# Tuning a minibinder against the methyltransferase FRAAL3718

The surface this binder covers is built from short stretches of helix and a long loop, with nonpolar side chains set among several arginines. It belongs to FRAAL3718, a putative S-adenosyl-L-methionine-dependent methyltransferase from Frankia alni.

Target sequence: MTDAAGRVEPSGVWATAVGVARVRAMETAREQPLFRDPLALAFATAGGRGPGTLSPPRADEAARRRWLEVALSIVIRTKFLDDLLNRAVASGVRQVVLLGAGMDSRAFRMDWPTGTRLFEVDTAEPLGFKASVLRQERAVARCERITVPVDLREDWPGALAAAGHDPAQPTVWIAEGLLIYLPADAVQSLLERVGALSAAGSRMGLTLGTRGVVERFRGDAAAGSAASMWVSEMPEDPVGWLDGLGWQAETFTLRDRAAAYGRPLLTPSQQDEGTGALVSAVRTAH

Starting binder, 83 residues: MSERIRELFERFLEILKRSGKSDTFEFYVEHYYGPDIGRVNEEGLKVFLLSIDISDDDYRKALEIVRRIKREVKRVSREELFR

Co-folded model of the target and the binder:
Amino acid sequence: MTDAAGRVEPSGVWATAVGVARVRAMETAREQPLFRDPLALAFATAGGRGPGTLSPPRADEAARRRWLEVALSIVIRTKFLDDLLNRAVASGVRQVVLLGAGMDSRAFRMDWPTGTRLFEVDTAEPLGFKASVLRQERAVARCERITVPVDLREDWPGALAAAGHDPAQPTVWIAEGLLIYLPADAVQSLLERVGALSAAGSRMGLTLGTRGVVERFRGDAAAGSAASMWVSEMPEDPVGWLDGLGWQAETFTLRDRAAAYGRPLLTPSQQDEGTGALVSAVRTAH
Amino acid sequence: MSERIRELFERFLEILKRSGKSDTFEFYVEHYYGPDIGRVNEEGLKVFLLSIDISDDDYRKALEIVRRIKREVKRVSREELFR
Repeated sequence: MTDAAGRVEPSGVWATAVGVARVRAMETAREQPLFRDPLALAFATAGGRGPGTLSPPRADEAARRRWLEVALSIVIRTKFLDDLLNRAVASGVRQVVLLGAGMDSRAFRMDWPTGTRLFEVDTAEPLGFKASVLRQERAVARCERITVPVDLREDWPGALAAAGHDPAQPTVWIAEGLLIYLPADAVQSLLERVGALSAAGSRMGLTLGTRGVVERFRGDAAAGSAASMWVSEMPEDPVGWLDGLGWQAETFTLRDRAAAYGRPLLTPSQQDEGTGALVSAVRTAH
Repeated sequence: MSERIRELFERFLEILKRSGKSDTFEFYVEHYYGPDIGRVNEEGLKVFLLSIDISDDDYRKALEIVRRIKREVKRVSREELFR
């Protein structure tokens, strides 16, 4: 669909990726950011302009509060997964797999030990868009970056193997902002395949959709088409669920991590209800 | 803040005012930079402009002002370092 100015509106998932890049660019522009993502502005610029689900709202206290919570959640999950990745490589992991990599720039912005290989798994379209932006920016990866163009509903383990992934060596897996777009059986299948490729010492960082977050976005007209794409919520007991898949998991709420990073939530939030949406997991031995 | 930087920033604010975006900008600045609007950097101004609904003409004019502010800030900072 095109707007009145003839611009093509992004698809729901694509529009969300541009919005995430905008939030990361806003954080990067702070005087004391929790992380620096210098490519985020370039991704946001190339994604086009205009208001979206993650744009600063007009004067409306409720809309501003929702926006602040969503923007903060993106910042906190980015920091959480950065810390998880730093711990993984400190423990000796040298294979990193970003499932549904999107506009992730970690290959270009984090400090990676020598010998680290980072695999970006996504479909050809987002990887192609990303490649064009990276080329324009003359971006230089800080590790061996390998793109793996494949749909996660297809034989992505085969594609990953062909790209050089070694399942006999430990891997840290990241699924950030991904699982909420997959039906529950696809999430189950994805994580079973991840487990099959995970040697002892492997780690996993996930973001999960909580019922409160999914329901809030579905009820918010400003969330637009992005909220209509959310098809999956995490189980009531994510720790038990992941244990059954061979992962010793710990979950964290947005409130817990926000406080830990010096960005405390000052008002009650439905995002603090129930189990946490941020997951850190370690592969259990079989 | 130098007089030239202040003049450029006032022109930027005029574009936002005629586009109905002054309130949105004030909210953005207060949240990310606190009460000192002069702490807003080029990247913060650019991402704000990407995120609002203004005409293409006003966007281009505002972006050019942002680029001029960057150049003037860089010039002043170099002079302060070598004084």

All structures and effects here come from computation, not from experiment. Each mutant is compared with the parent sequence, meaning the best design so far. Mutations are always in the binder, and target residues are identified as such.

## 1. What do p.Ser51Asn, p.Arg68Lys and p.Arg71Val do?

Prediction: Computed binding goes down. Asn51, in helix 3, keeps the backbone hydrogen bond to target Ser55 but shifts its packing to target Leu54, while binder Leu50 loses its bond to target Arg22. The two mutated positions in helix 4 make no lasting contact.

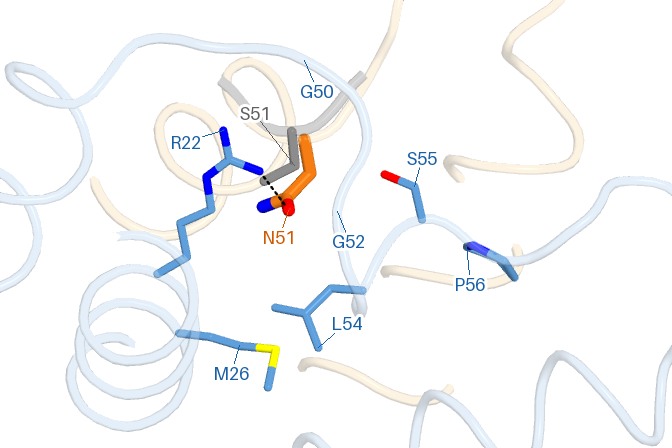
Position 51 before (gray) and after (orange) p.Ser51Asn, with target residues including Arg22, Leu54 and Ser55 in blue. The close-ups each come from a single predicted structure, whose polar contacts are dashed; the text counts only contacts that most of the models share.

## 2. How do p.Leu50Glu and p.Asp53His fare?

Prediction: A loss. Binder Leu50 rests on target Ala44 and Thr45, its backbone bonded to target Arg22 and Gly50. Glutamate lies against target Leu41 and Thr45 without those bonds, and His53 gives up target Pro51. A charge may suit this largely nonpolar patch poorly.

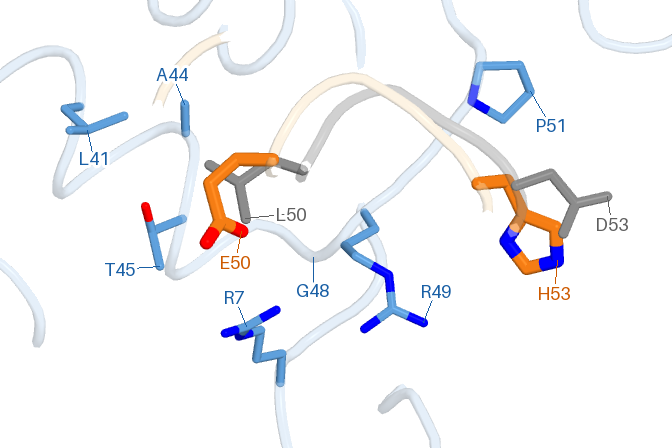
Mutations p.Leu50Glu and p.Asp53His near target Leu41, Ala44, Thr45 and Pro51.

## 3. What about p.Phe9Leu with p.Pro35Gly?

Prediction: Computed binding goes up, and this mutant becomes the parent sequence. Neither position 9 in helix 1 nor position 35 in a loop consistently touches the target, before or after, so contacts do not explain the gain.

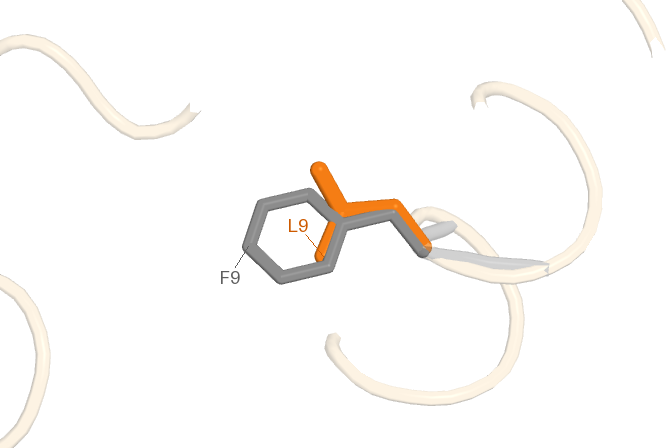
Mutation p.Phe9Leu, with no target residue close enough to draw.

## 4. What follows from p.Phe27Gln and p.Glu43Arg?

Prediction: Modelled binding falls. Phe27, in helix 2, nestles among target Pro56, Pro57, Arg64, Trp67 and Leu68; glutamine retains only Arg64. Arg43 adds a hydrogen bond to the backbone of target Pro38, but binder Leu50 loses its backbone bonds. The missing nonpolar packing probably contributes.

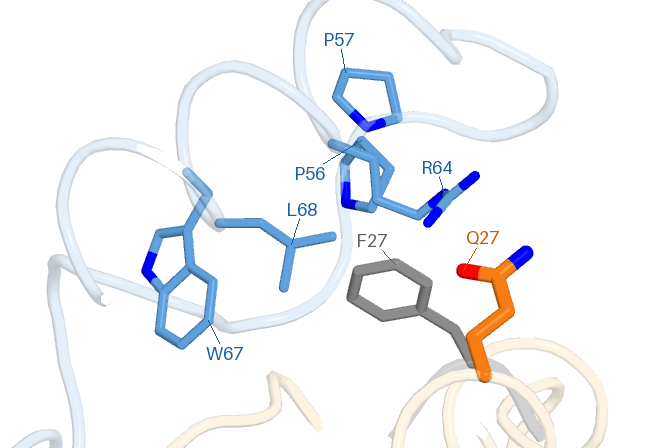
Mutation p.Phe27Gln beside target Arg64, Trp67 and Leu68.

## 5. Do p.Asp23Asn and p.Val47Ala change anything?

Prediction: They bring a loss. Val47, in helix 3, sits against target Arg22, Ala25 and Met26, and the shorter alanine no longer reaches Arg22. Position 23 only grazes target Arg64 either way, so an underfilled site at 47 seems the likelier cause.

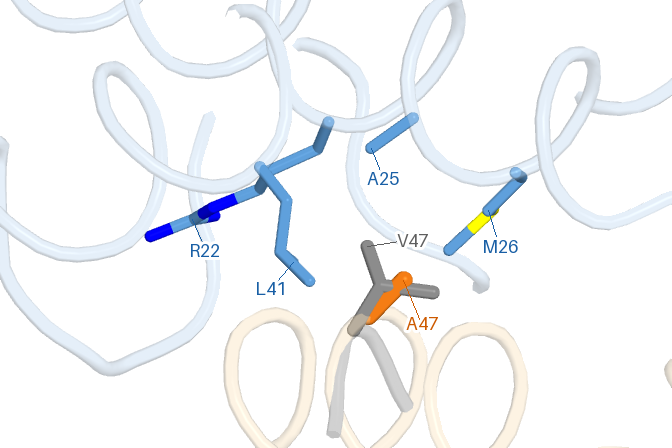
Mutation p.Val47Ala among target Arg22, Ala25 and Met26.

## 6. Where do p.Phe27Trp and p.Tyr59Met lead?

Prediction: Computed binding drops. Trp27 trades target Pro56 and Pro57 for Leu54, while Met59 still leans on target Arg49. Binder Leu50 loses its backbone bonds and binder Asp53 leaves target Pro51, so the larger ring may disturb the fit further along.

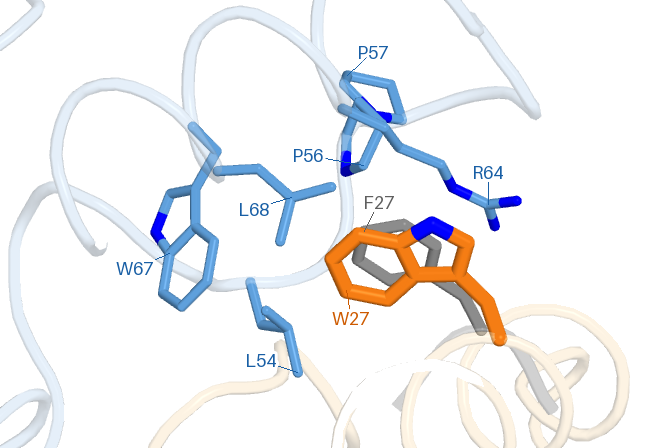
Mutation p.Phe27Trp with target Leu54, Pro56, Pro57 and Trp67.

## 7. What happens with p.Tyr28Gln and p.Ile52Tyr?

Prediction: A large loss. Tyr28, in helix 2, covers target Met26, a good partner for an aromatic ring; glutamine meets target Pro56 instead. Loop position 52 stays marginal, while binder Val47 parts from target Arg22 and binder Ser51 loses its bond to target Ser55.

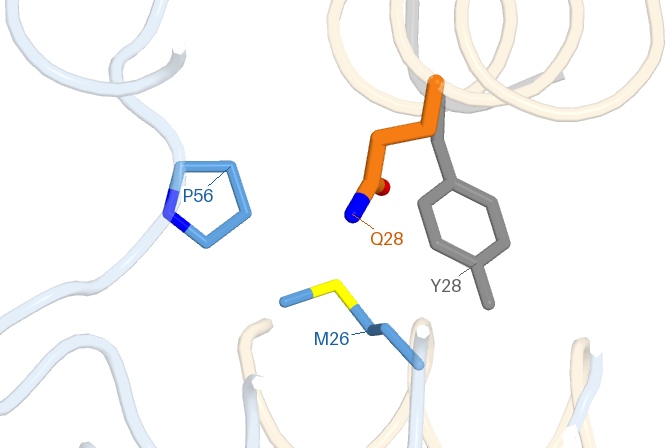
Mutation p.Tyr28Gln near target Met26 and Pro56.

## 8. How do p.Tyr28Leu, p.Ser51Thr and p.Ile54Glu compare?

Prediction: Computed binding goes down sharply. Leu28 still touches target Met26, but Thr51 and Glu54 lose the backbone bonds to target Ser55 and Arg49, respectively. New salt bridges, from Glu54 to target Arg49 and binder Asp23 to target Arg58, apparently cannot compensate.

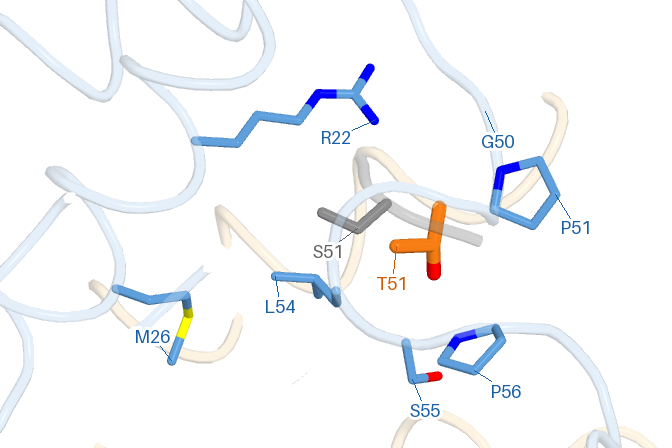
Mutation p.Ser51Thr beside target Leu54 and Ser55.

## 9. What comes of p.Tyr28Arg, p.Lys46Arg and p.Leu50Gln?

Prediction: A steep loss. The original residues pack against target Met26, Leu41, Ala44 and Thr45. The mutant cannot be placed reliably, so its contacts are unknown, though polar groups at 28 and 50 plausibly match these patches poorly.

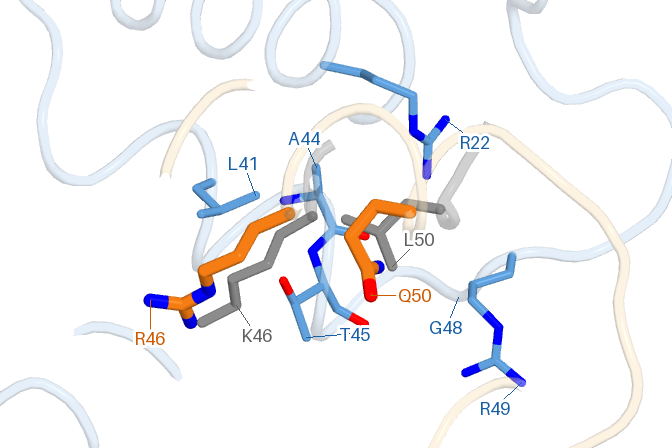
Mutations p.Leu50Gln and p.Lys46Arg with target Leu41, Ala44 and Thr45.

## 10. What is the effect of p.Tyr32Phe and p.Gly44Ala?

Prediction: Computed binding declines. Phe32 keeps tyrosine's packing against target Met26, Arg30 and Trp67, and Ala44, like glycine, just brushes target Ala29. The lost hydroxyl or added methyl could matter, but the contacts offer no explanation.

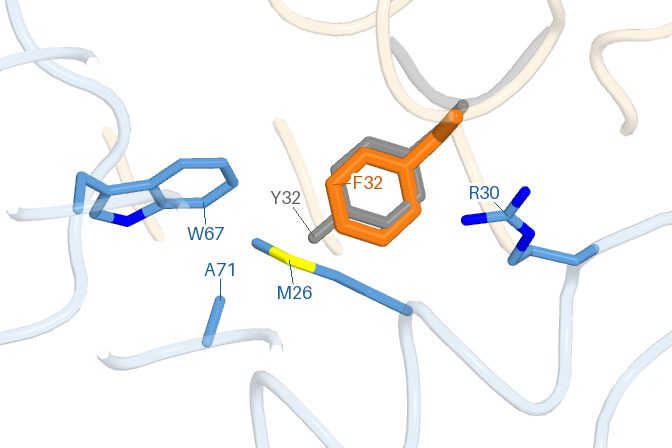
Mutation p.Tyr32Phe among target Met26, Arg30 and Trp67.

## 11. How about p.Arg39Leu with p.Ile54Ala?

Prediction: The loss is large. Leu39 still touches target Glu31 but cannot form arginine's salt bridge, and Ala54 drops the backbone bond to target Arg49. Bonds to target Arg22 and Ser55 also vanish, so the cost may be spread over several polar links.

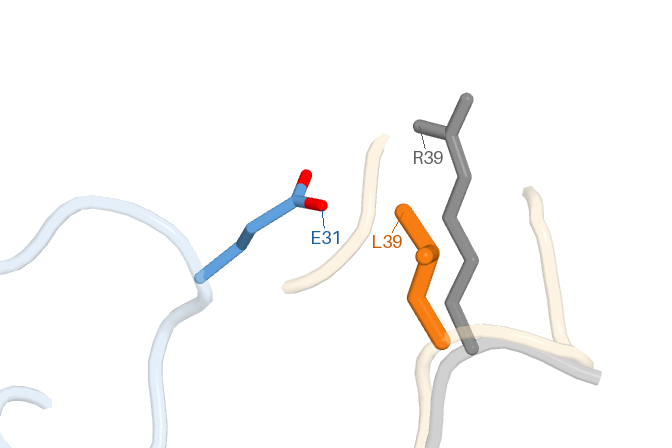
Mutation p.Arg39Leu next to target Glu31.

## 12. What do p.Lys21Gln and p.Gly44Val bring?

Prediction: Lower computed binding. Gln21 only skims target Arg58. Val44 reaches target Met26, while binder Tyr32 loses target Trp67 and binder Val47 loses target Ala25. Together with mutant 10, this suggests that position 44 prefers no side chain.

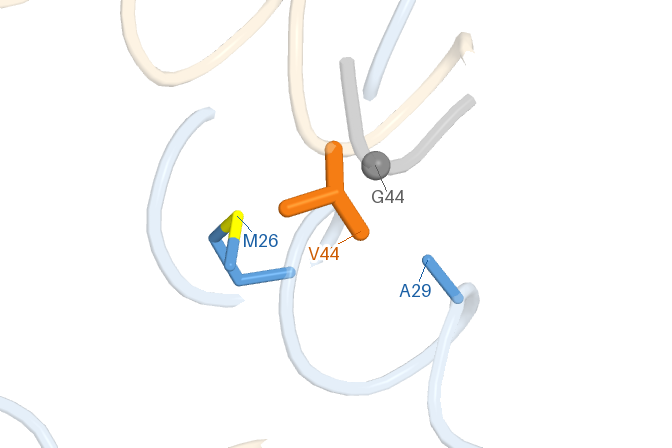
Mutation p.Gly44Val near target Met26 and Ala29.

## 13. Do p.Thr24Ile and p.Lys46Ala make a difference?

Prediction: Computed binding holds about level, and the parent sequence stays. Ile24 gives up threonine's packing against target Pro56, while Ala46 still meets target Leu41. Both original side chains may be dispensable, unless the effects cancel.

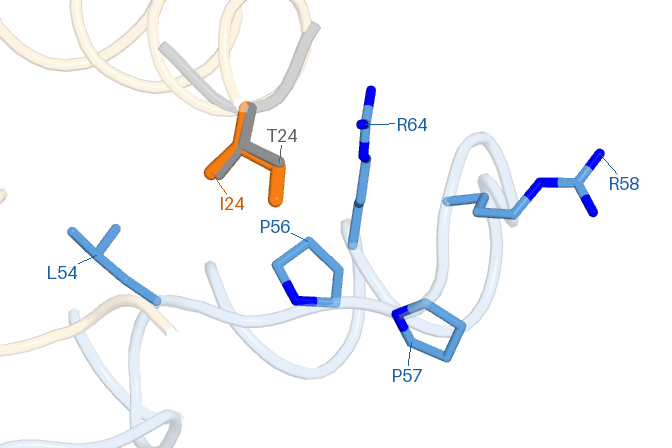
Mutation p.Thr24Ile with target Leu54, Pro56 and Arg64.

## 14. What happens with p.His31Asn, p.Arg39Lys and p.Glu43Pro?

Prediction: A gain, and all three enter the parent sequence. Asn31, in helix 2, stays against target Leu68 and adds a backbone hydrogen bond to target Arg30. Lys39 preserves the salt bridge to target Glu31. Pro43 loosens contact with target Leu41 but may stiffen the start of helix 3. No mutation can be credited alone.

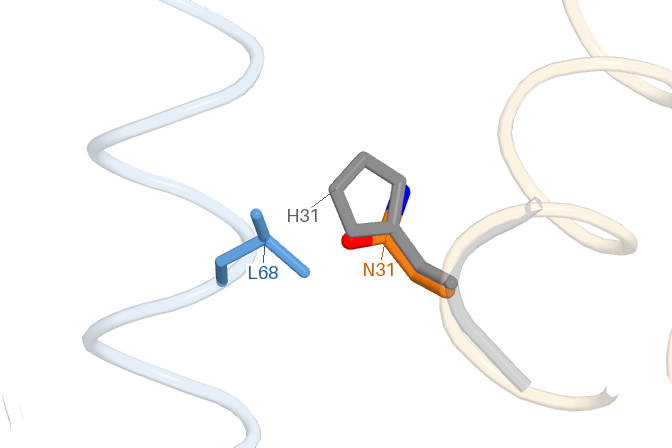
Mutation p.His31Asn beside target Leu68.

## 15. How do p.Phe48Leu and p.Asp53Phe fare?

Prediction: Computed binding falls steeply. Position 48, in helix 3, switches from target Leu54 to Met26, and Phe53 leaves target Pro51. Binder Leu50 also loses its bond to target Arg22. A looser hold on the target's long loop is a plausible cause.

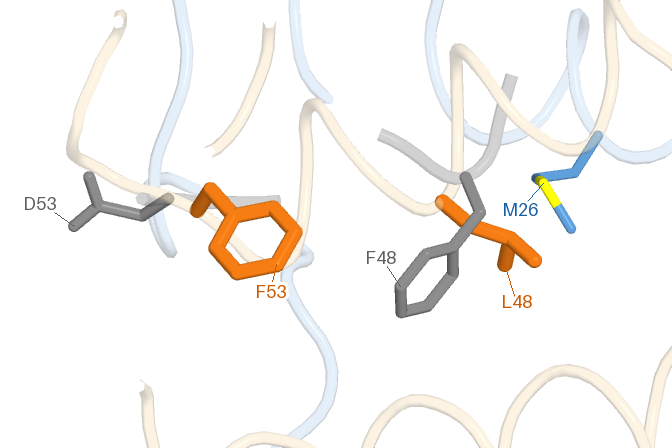
Mutations p.Asp53Phe and p.Phe48Leu with target Met26, the old binder overlaid on the new pose.

## 16. What about p.Asn41Ile, p.Val47Leu and p.Ile54Gly?

Prediction: A large loss. In the parent sequence, Asn41 bonds to the backbone of target Ala29, Val47 fits against a target helix, and the Ile54 backbone bonds to target Arg49. Isoleucine cannot make asparagine's side-chain bond, but with no trustworthy model of this complex the cause remains open.

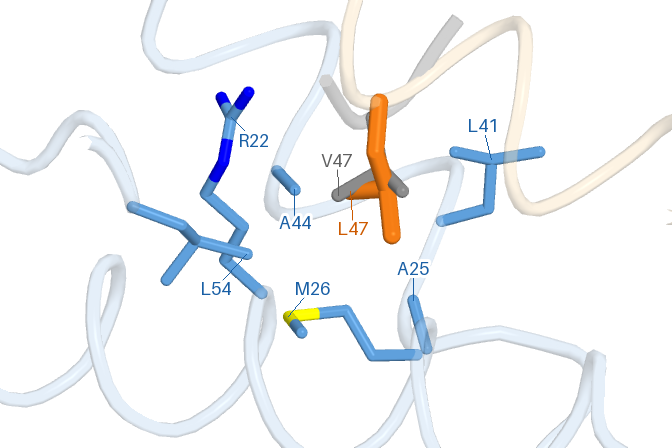
Mutation p.Val47Leu with target Arg22, Ala25, Met26 and Leu54.

## 17. Where do p.Asp23Tyr, p.Val47Leu and p.Ile54Asp lead?

Prediction: Computed binding goes far down. The binder shifts, with Tyr23 lying along target Pro56 to Arg58 and Leu47 reaching target Leu41. Asp54 loses target Arg49, which bonds to other binder backbone groups, and binder Leu50 loses its bonds to target Arg22 and Gly50. The new contacts apparently cannot replace the original fit.

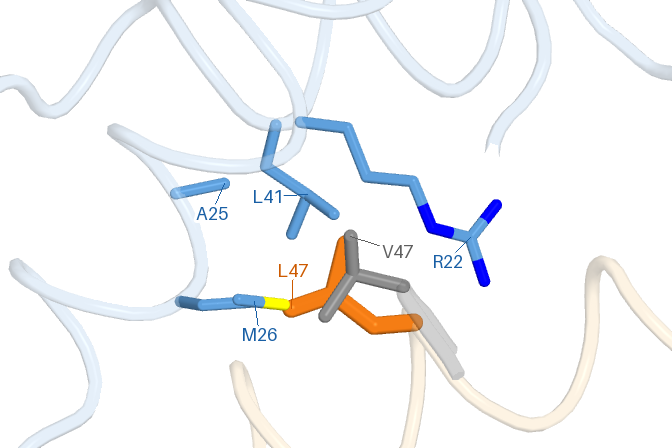
Mutation p.Val47Leu among target Arg22, Ala25, Met26 and Leu41.

## What this target wants

The best design is mutant 14, a large predicted gain over the start. It carries p.Phe9Leu, p.His31Asn, p.Pro35Gly, p.Arg39Lys and p.Glu43Pro.

Final sequence: MSERIRELLERFLEILKRSGKSDTFEFYVENYYGGDIGKVNEPGLKVFLLSIDISDDDYRKALEIVRRIKREVKRVSREELFR

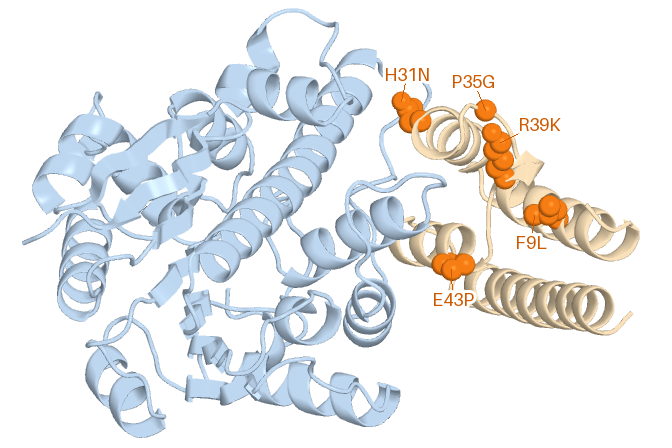
The final complex, with the target pale blue, the binder pale orange and side chains that differ from the start as orange spheres.

Every mutant combines mutations, so preferences at single positions are inferences. In binder helix 2, the predictions favor aromatic rings: Phe27 against target Arg64, Trp67 and Leu68, with Tyr28 and Tyr32 around target Met26. In helix 3 they favor glycine at 44 and closely fitted nonpolar side chains: Val47 on target Arg22, Ala25 and Met26, Phe48 on target Leu54, and Leu50 on target Ala44 and Thr45.

Around this core, they favor a positive charge at binder position 39 facing target Glu31, asparagines at 31 and 41, and backbone bonds from binder Leu50 and Ile54 to target Arg22, Gly50 and Arg49. They argue against polar replacements at 27, 28 or 50, resizing Val47, replacing Ile54, and gaining peripheral contacts at the expense of those backbone bonds.